Target, a DUF6392 family protein from Pseudomonas: MHTKTIETLTRALGHTYTELTTKGEIPKLPLQPLLKGSDNEDLIMSPAIGVEMWFDTEELKLQQIIISLLPTDEGISIYTGTLPEPFSQITDQAKARSVLGEPHQSLSERVIPGSGGKIFGGWDGYYLDQSKQRRVGFRYTKEKAVCAIGFKLTGKSFI

Starting binder, a nanobody (VHH): DVQLVESGGGLVQPGGSLRLSCAASGRTIRYRTMGWFRQAPGKEREFVVAINYKGNTDDAVSLEGRFTISRDNAKNTVYLQINSLRPEDTAVYYCASISPSRIRFGPFGGDFDYWGQGTLVTVSS

The predicted pose of the binder on its target:
């Protein structure tokens, strides 16, 4: 997946699966729940290795895009392609804050409940524009390396 | 939406034991991470213990293993067993849930999105 495709996907937030597939902006892949048989609040497709697109179940609108960069959980595929600027420069928390400034939202390091002691290394979030409709988030390892980048609509359940 | 209702709180003596229940409705807990938190007067809410859908558990280290969570998916219920009760365990105890969609990114670090109203546990002499 090319950098241009990632940029296109971030602009796709809030659009429906049907709109995006009809226009050829994403592949027409089946939407699947995170856990088979769960009472689904979201449906997921992976347009490329290490990239996930999360749609709501009510209108099938794209709510979130997750790019996994480091293996923090079992079975997580890792994105090894290129990232658009400025995200290609942002490899750790210090760099994120140097490039983007103070986060608009932040979470501290803590144990992930129910994970068997896995450490959540914190999270920094930034609005992508003045409308504050879209956000980018950086999840960190205990060592403060960026392990995932997320793009979300502001109105979704988000700290 | 899942609704969570705690029960089983009350007045207990130090050294005693208590079992709290959290009945869920509206959605199954089968695929959810479930947890217990507590808030003592004048203190911030603190994590007690959690259990994921596979049955793996984590507890707050400071509680020295006195708190055990269990789940009964058939009854859509989560339990908290509290042993060797101490006066500092006096608090309102909250049941909470993480929806499956919140497990991956952003607020993944245990941001429980559904909460009960709480049940009061008082430990007195």
């Amino acid at each position: 997946m090319h950098t241009k495709t990632i940029e296109t996907l971030t602009r796709a937030l809030g659009h429906t699966y049907t709109e995006l597939t009809t226009k050829g902006e994403i592949p027409k892949l089946p939407l699947q729940p995170l856990l088979k048989g769960s009472d689904n609040e979201d449906l997921i497709m992976s347009p490329a290795i290490g990239v996930e697109m999360w749609f709501d179940t009510e209108e099938l609108k794209l709510q979130q895009i997750i790019i996994s960069l480091l293996p923090t959980d079992e079975g997580i595929s890792i994105y090894t392609g290129t990232l658009p600027e400025p995200f290609s420069q942002i490899t750790d928390q210090a760099k994120a804050r140097s490039v983007l400034g103070e986060p608009h939202q932040s979470l501290s390091e803590r144990v992930i409940p129910g994970s068997g002691g896995k450490i959540f290394g914190g999270w920094d979030g930034y609005y992508l524009d003045q409308s504050k409709q879209r956000r980018v988030g950086f999840r960190y390892t205990k060592e403060k390396a960026v392990c995932a980048i997320g793009f979300k609509l502001t109105g979704k359940s988000f700290i | 939406d899942v609704q969570l209702v705690e029960s089983g709180g009350g007045l207990v003596q130090p050294g005693g034991s208590l079992r709290l229940s959290c009945a869920a409705s509206g959605r199954t807990i089968r695929y959810r991470t479930m947890g217990w938190f507590r808030q003592a007067p004048g203190k911030e809410r603190e994590f007690v213990v959690a259990i994921n859908y596979k049955g793996n558990t984590d507890d707050a280290v400071s509680l020295e293993g006195r708190f055990t969570i269990s789940r009964d998916n058939a009854k859509n219920t989560v339990y908290l067993q509290i042993n060797s009760l101490r006066p500092e365990d006096t608090a309102v105890y909250y049941c909470a849930s993480i929806s499956p969609s919140r497990i991956r990114f952003g607020p993944f670090g245990g941001d429980f999105d559904y909460w009960g109203q709480g049940t009061l546990v008082t430990v007195s002499s």

The site spans target strands carrying Q64, W123, R139 and K152, and target loops around L35 and P113. The binder meets it with all three CDR loops, chiefly CDR3. Numbering is sequential along each chain, not by an antibody scheme. Every structure and outcome here is computed, not measured.

Each round applies swaps to the parent, the best design so far.

## Round 1

Binder N52 hydrogen-bonds to target G114, S101 touches target D42 and W54, and G106 grazes target W123. Which way does affinity move with N52→H + S101→Y + G106→N?

Prediction: Downward. No reliable pose emerges, so contacts cannot explain the drop. The parent stays.

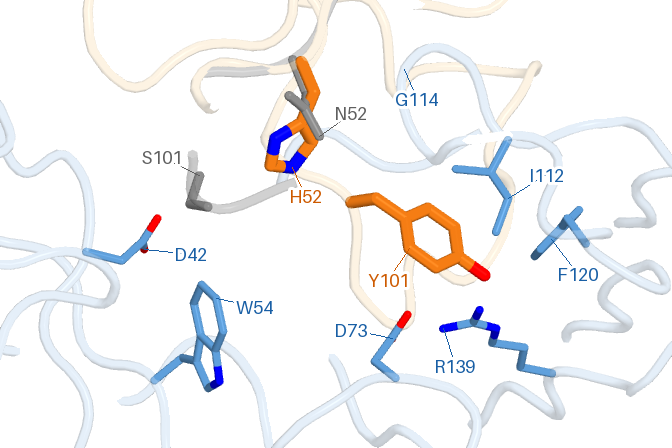
S101→Y and N52→H overlaid on the parent's pose near target D42, W54 and G114, with old side chains gray, new ones orange and target residues blue. The close-ups each come from a single predicted structure, whose polar contacts are dashed; the text goes by what most predictions agree on, which may be fewer bonds.

## Round 2

Binder G106, in CDR3, only brushes target W123. Would G106→D bind better or worse than the parent?

Prediction: Better; binding improves. The pose shifts, and D106 meets target W54, forms a backbone hydrogen bond to R139 and a salt bridge with K152. Pairing with that lysine probably helps. The swap is kept.

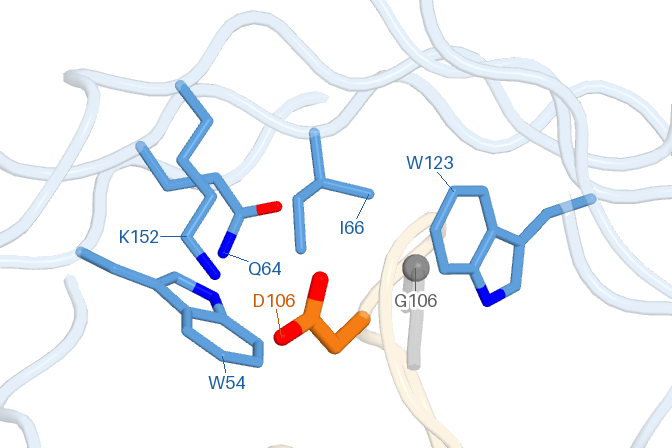
G106→D near target W54 and K152.

## Round 3

Binder F105 now rests against target L34, W54 and I76, while N56 and G110 skim target G114 and L107, respectively. Suppose N56→G + F105→G + G110→M were present. Would this be a poorer binder?

Prediction: No, a better one. M110 settles against target I112 and F120, while both new glycines touch little. The added hydrophobic contact may outweigh the lost ring, though no swap is isolated. All three carry forward.

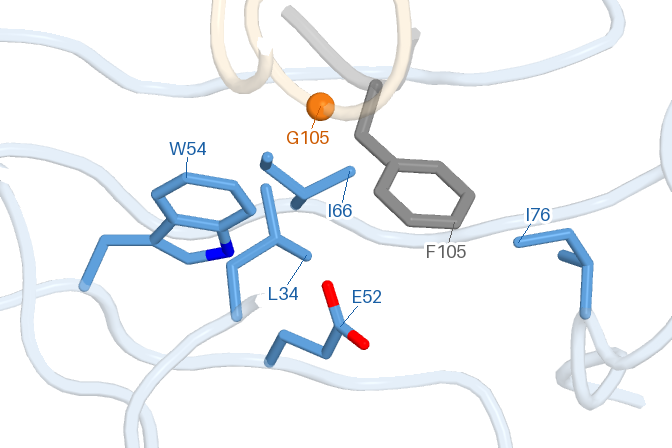
F105→G near target L34, W54 and I76.

## Round 4

Binder D111, in CDR3, has no lasting target contact. Where does affinity go with D111→E?

Prediction: Upward. E111 reaches target L107, probably because its extra methylene adds reach with the same charge. This becomes the parent.

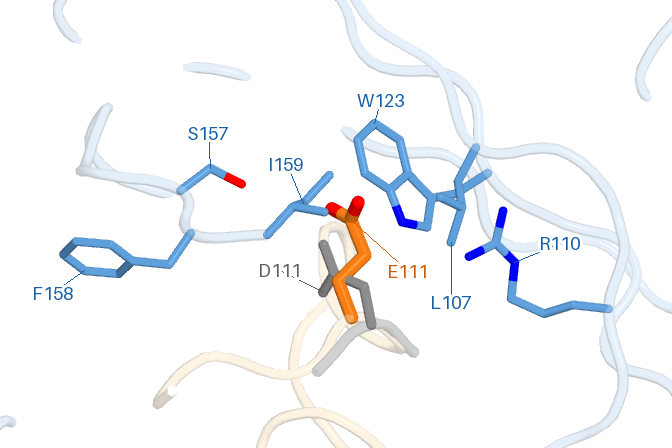
D111→E near target L107 and R110.

## Round 5

Binder F108 covers target W123, G125, R135, V136, G137 and K152, and F112 touches target P113. If you ordered F108→V + F112→I, would it bind better or worse?

Prediction: Far worse; binding drops sharply. V108 retains only target W123 and R135, and binder I112 makes no steady contact. Smaller branched side chains apparently cannot replace the broad rings, though either swap could dominate. Neither is kept.

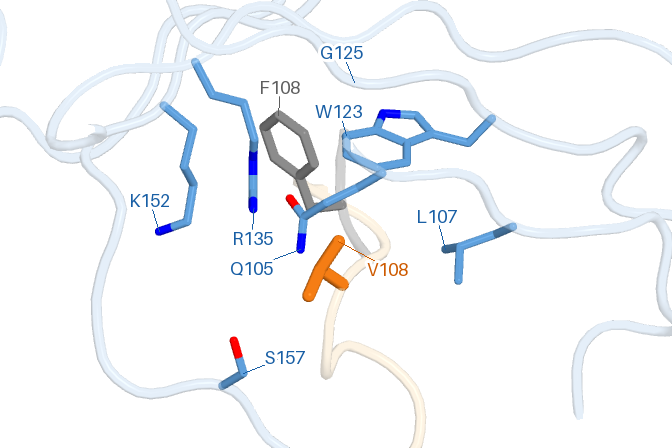
F108→V near target W123 and R135.

## Round 6

Binder N52 hydrogen-bonds to target G114, R104 contacts target L34, E52 and R139, and G105 grazes target W54, Q64 and I66. Would N52→S + R104→W + G105→M make a poorer binder?

Prediction: Yes, a poorer one. W104 moves to target D73, E74, I112 and S115, and M105 meets target L34, E52 and W54. This packing may not repay the lost salt bridge to E52 and hydrogen bonds to G114 and R139. The parent stands.

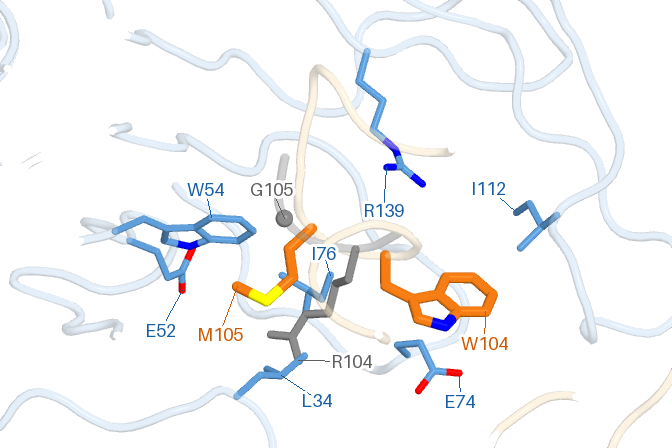
R104→W and G105→M near target E52, W54 and E74.

## Round 7

Binder G105 lies lightly against target W54, Q64 and I66. Which way does affinity move with G105→D?

Prediction: Steeply downward. D105 only grazes target I66, and contacts with target L35 and L107 are lost elsewhere. The loop may need glycine's flexibility here, consistent with the phenylalanine and methionine designs also trailing. Glycine stays.

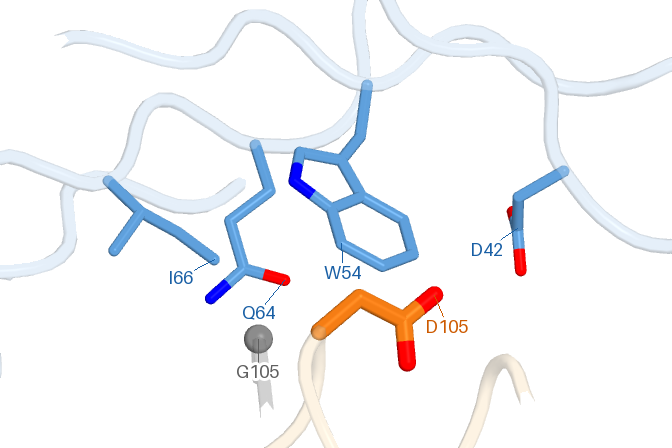
G105→D near target W54, Q64 and I66.

## Round 8

Binder Y31, in CDR1, touches target L35, G37 and S38, while P107 sits on target I66, G137 and G150. Does Y31→T + P107→I bind better or worse?

Prediction: Better. T31 keeps target L35 and S38. I107 nestles among target Q64, G137, R139, A148, I149, G150 and K152, with backbone hydrogen bonds to Q64 and R139. Isoleucine's bulk and its backbone NH, which proline lacks, plausibly contribute. Both swaps carry forward, their shares unresolved.

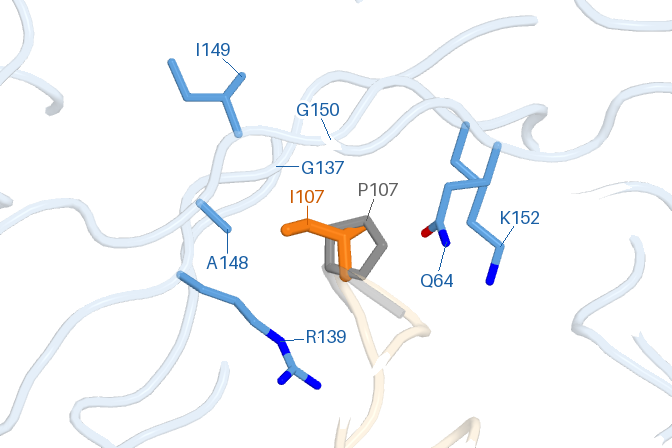
P107→I near target Q64, R139 and G150.

## Round 9

Binder I107 fills the strand patch around target G137 and G150. Suppose I107→T were present. Would the binder be poorer?

Prediction: Yes. T107 merely skims target L107 and R135, and binder R102 and D106 lose backbone bonds to target R139. Threonine seems too small or polar for the patch. Isoleucine stays.

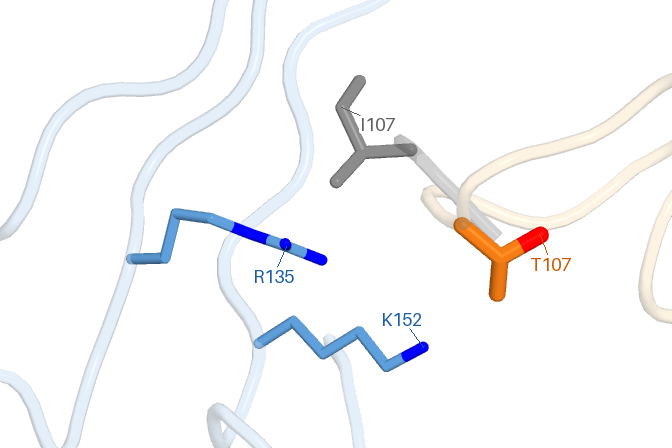
I107→T near target R135 and K152, with the parent overlaid on the new pose.

## Round 10

Binder T31 touches target L35 and S38, D106 pairs with target K152, and I107 bonds to target Q64 and R139. Where does affinity go with T31→Y + D106→I + I107→P?

Prediction: Downward. Y31 regains target G37, but I106 only grazes target Q64, and P107 makes just a backbone bond to target W123. Losing the salt bridge and strand packing probably hurts. None is kept.

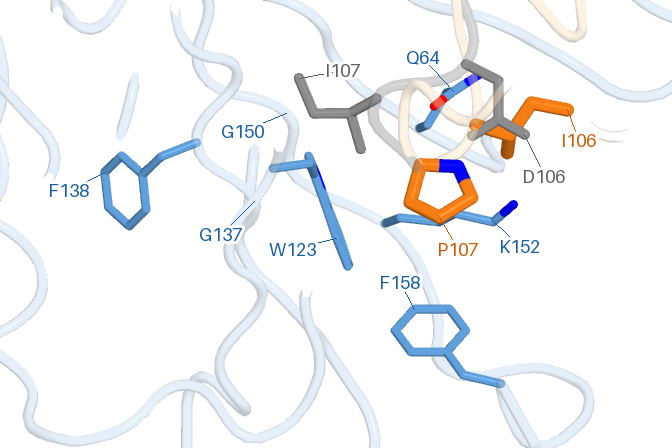
D106→I and I107→P near target Q64, W123 and K152.

## Round 11

Binder I107 lies against target strand residues including A148, I149 and G150. Would I107→Q bind better or worse?

Prediction: Worse; binding drops. Q107 only brushes target L107, R135 and K152. With both a short and a long polar replacement losing, the patch appears to prefer a hydrophobic side chain. The parent stays.

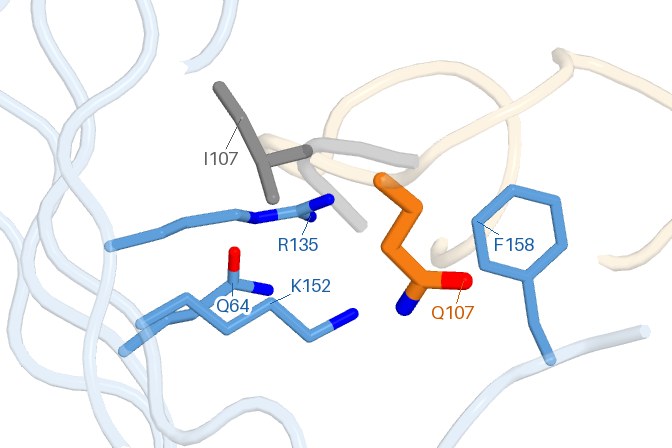
I107→Q near target R135 and K152, with the parent overlaid on the new pose.

## Round 12

Binder P100 rests on target L35, and M110 on target R110, I112 and F120. Would P100→A + M110→P make a poorer binder?

Prediction: Yes, a much poorer one. A100 hardly reaches target L35, P110 touches target P113 and F120, and binder R102 and I103 lose backbone bonds to target R139. Moving the proline may distort CDR3. Both swaps are dropped.

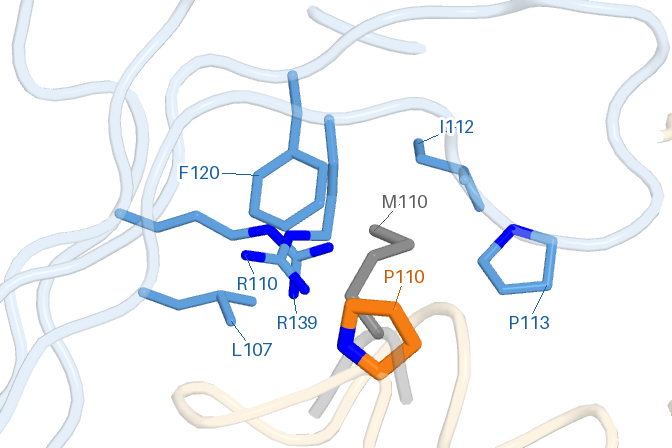
M110→P near target I112, P113 and F120.

## Round 13

Binder M110 lies along target R110, I112 and F120. Which way does affinity move with M110→I?

Prediction: Sharply downward. I110 touches the same three residues, so its contacts do not explain the fall. Branching near the backbone might disturb the loop, since binder R102 loses its bond to target R139 and I107 leaves target K152. Methionine stays.

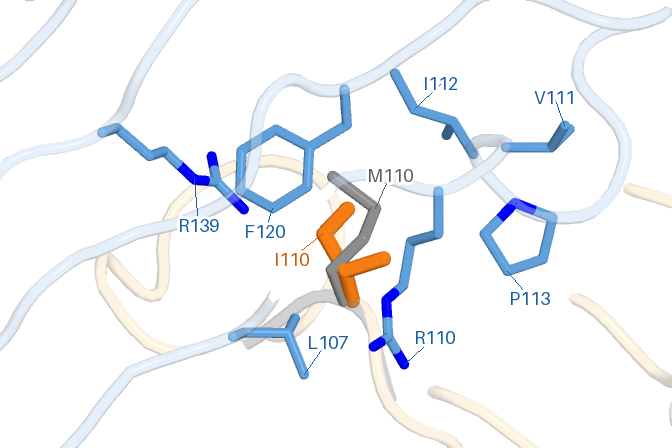
M110→I near target R110, I112 and F120.

## Round 14

Binder D58, in CDR2, hydrogen-bonds to the backbone of target G114 and S115, and P100 touches target L35. If you ordered D58→N + P100→S, would it bind better or worse?

Prediction: Better; binding improves. N58 keeps the G114 bond and adds contact with target P113, while S100 only grazes L35. Binder R32 and R102 gain salt bridges to target E41 and D42, respectively, which may explain the gain. The swaps carry forward together.

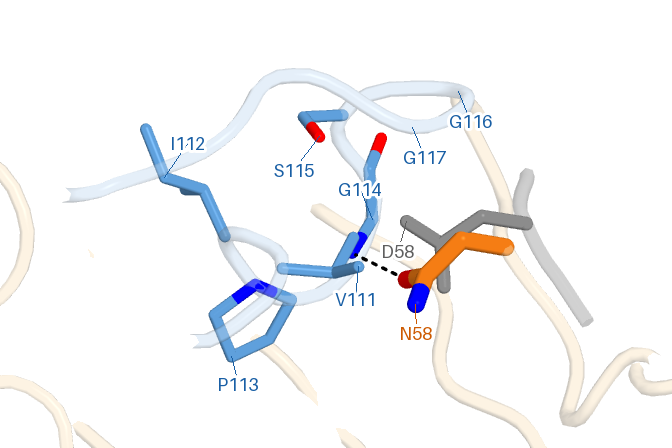
D58→N near target P113, G114 and G116.

## Round 15

Binder T33, in CDR1, leans on target P113. Suppose T33→P were present. Would the binder be poorer?

Prediction: Yes, much poorer. P33 scarcely reaches P113, and binder T57 loses its backbone bond to target G114. Proline's rigid ring and missing NH may unsettle the surface holding this target loop. Threonine stays.

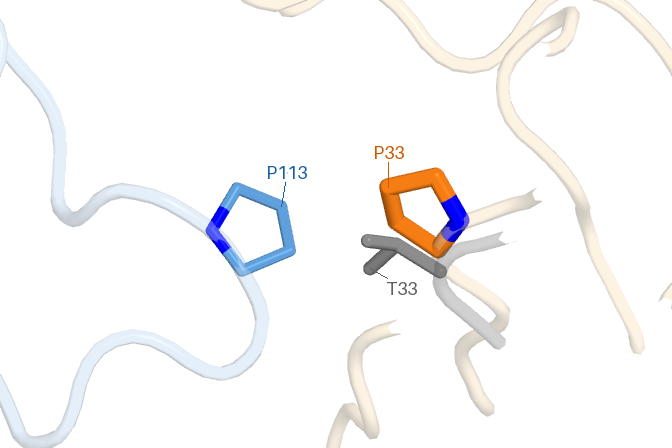
T33→P beside target P113.

## Round 16

Binder R27 hydrogen-bonds to the backbone of target D39, and R104 contacts target L34 and R139. Where does affinity go with R27→W + R104→K?

Prediction: Downward. W27 skims target D39 and N40. K104 keeps L34 and pairs with target D73, but that apparently cannot offset hydrogen bonds lost to target D39, Q64, W123 and R139. Both arginines stay.

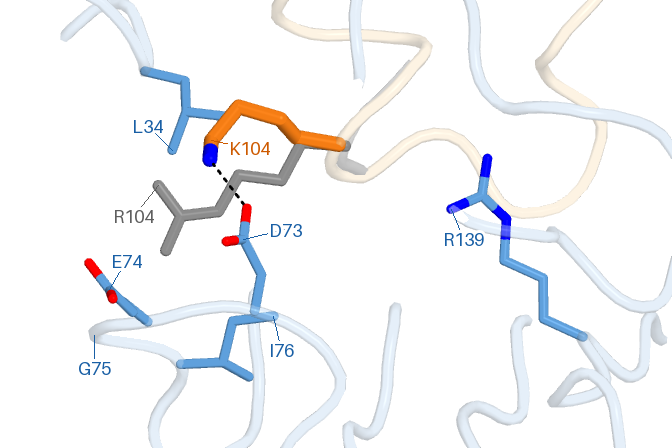
R104→K near target L34, D73 and R139.

## Round 17

Binder T31 touches target L35, I103 contacts target P113 and R139, and E111 meets target L107. Does T31→Y + I103→L + E111→P bind better or worse?

Prediction: Far worse. Y31 adds target G37 and S38, but L103 loses the backbone bond to R139 and P111 has no lasting contact. A distorted CDR3 is plausible, though no single swap can be blamed. The parent stands.

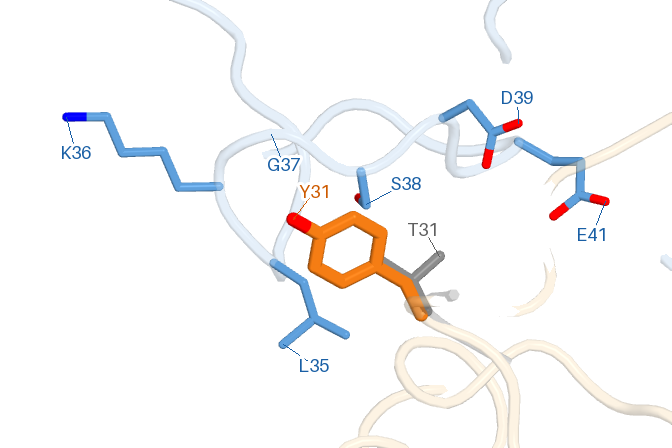
T31→Y near target L35, G37 and S38.

## What this target wants

The best design comes from round 14 and is predicted to bind far better than the start, with a confidently modelled interface. It carries Y31→T + N56→G + D58→N + P100→S + F105→G + G106→D + P107→I + G110→M + D111→E.

Final sequence: DVQLVESGGGLVQPGGSLRLSCAASGRTIRTRTMGWFRQAPGKEREFVVAINYKGGTNDAVSLEGRFTISRDNAKNTVYLQINSLRPEDTAVYYCASISSSRIRGDIFGMEFDYWGQGTLVTVSS

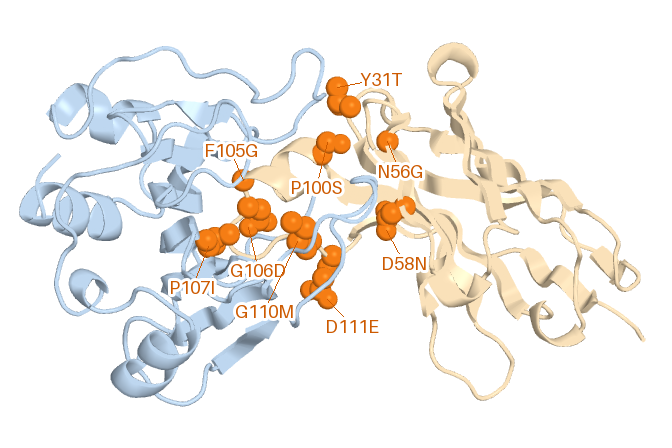
The final complex, with the target pale blue, the binder pale orange and changed side chains as orange spheres.

The predictions favor a CDR3 whose backbone hydrogen-bonds to target Q64, W123 and R139. Along it, they favor glycine at 105, an acid at 106 facing target K152, hydrophobic isoleucine at 107 and an aromatic ring at 108 against the strands. Unbranched methionine suits 110, and glutamate at 111 reaches target L107.

Around this core, binder T33, N52, N58 and F112 hold the target loop at P113 and G114, while R32 and R102 pair with target acids.

The predictions argue against aspartate at binder position 105, polar side chains at 107, isoleucine at 110 and proline at 33. Shrinking the binder's rings at 108 and 112, replacing R104, or placing proline at 110 or 111 also looks unfavorable, though that evidence comes only from combined swaps.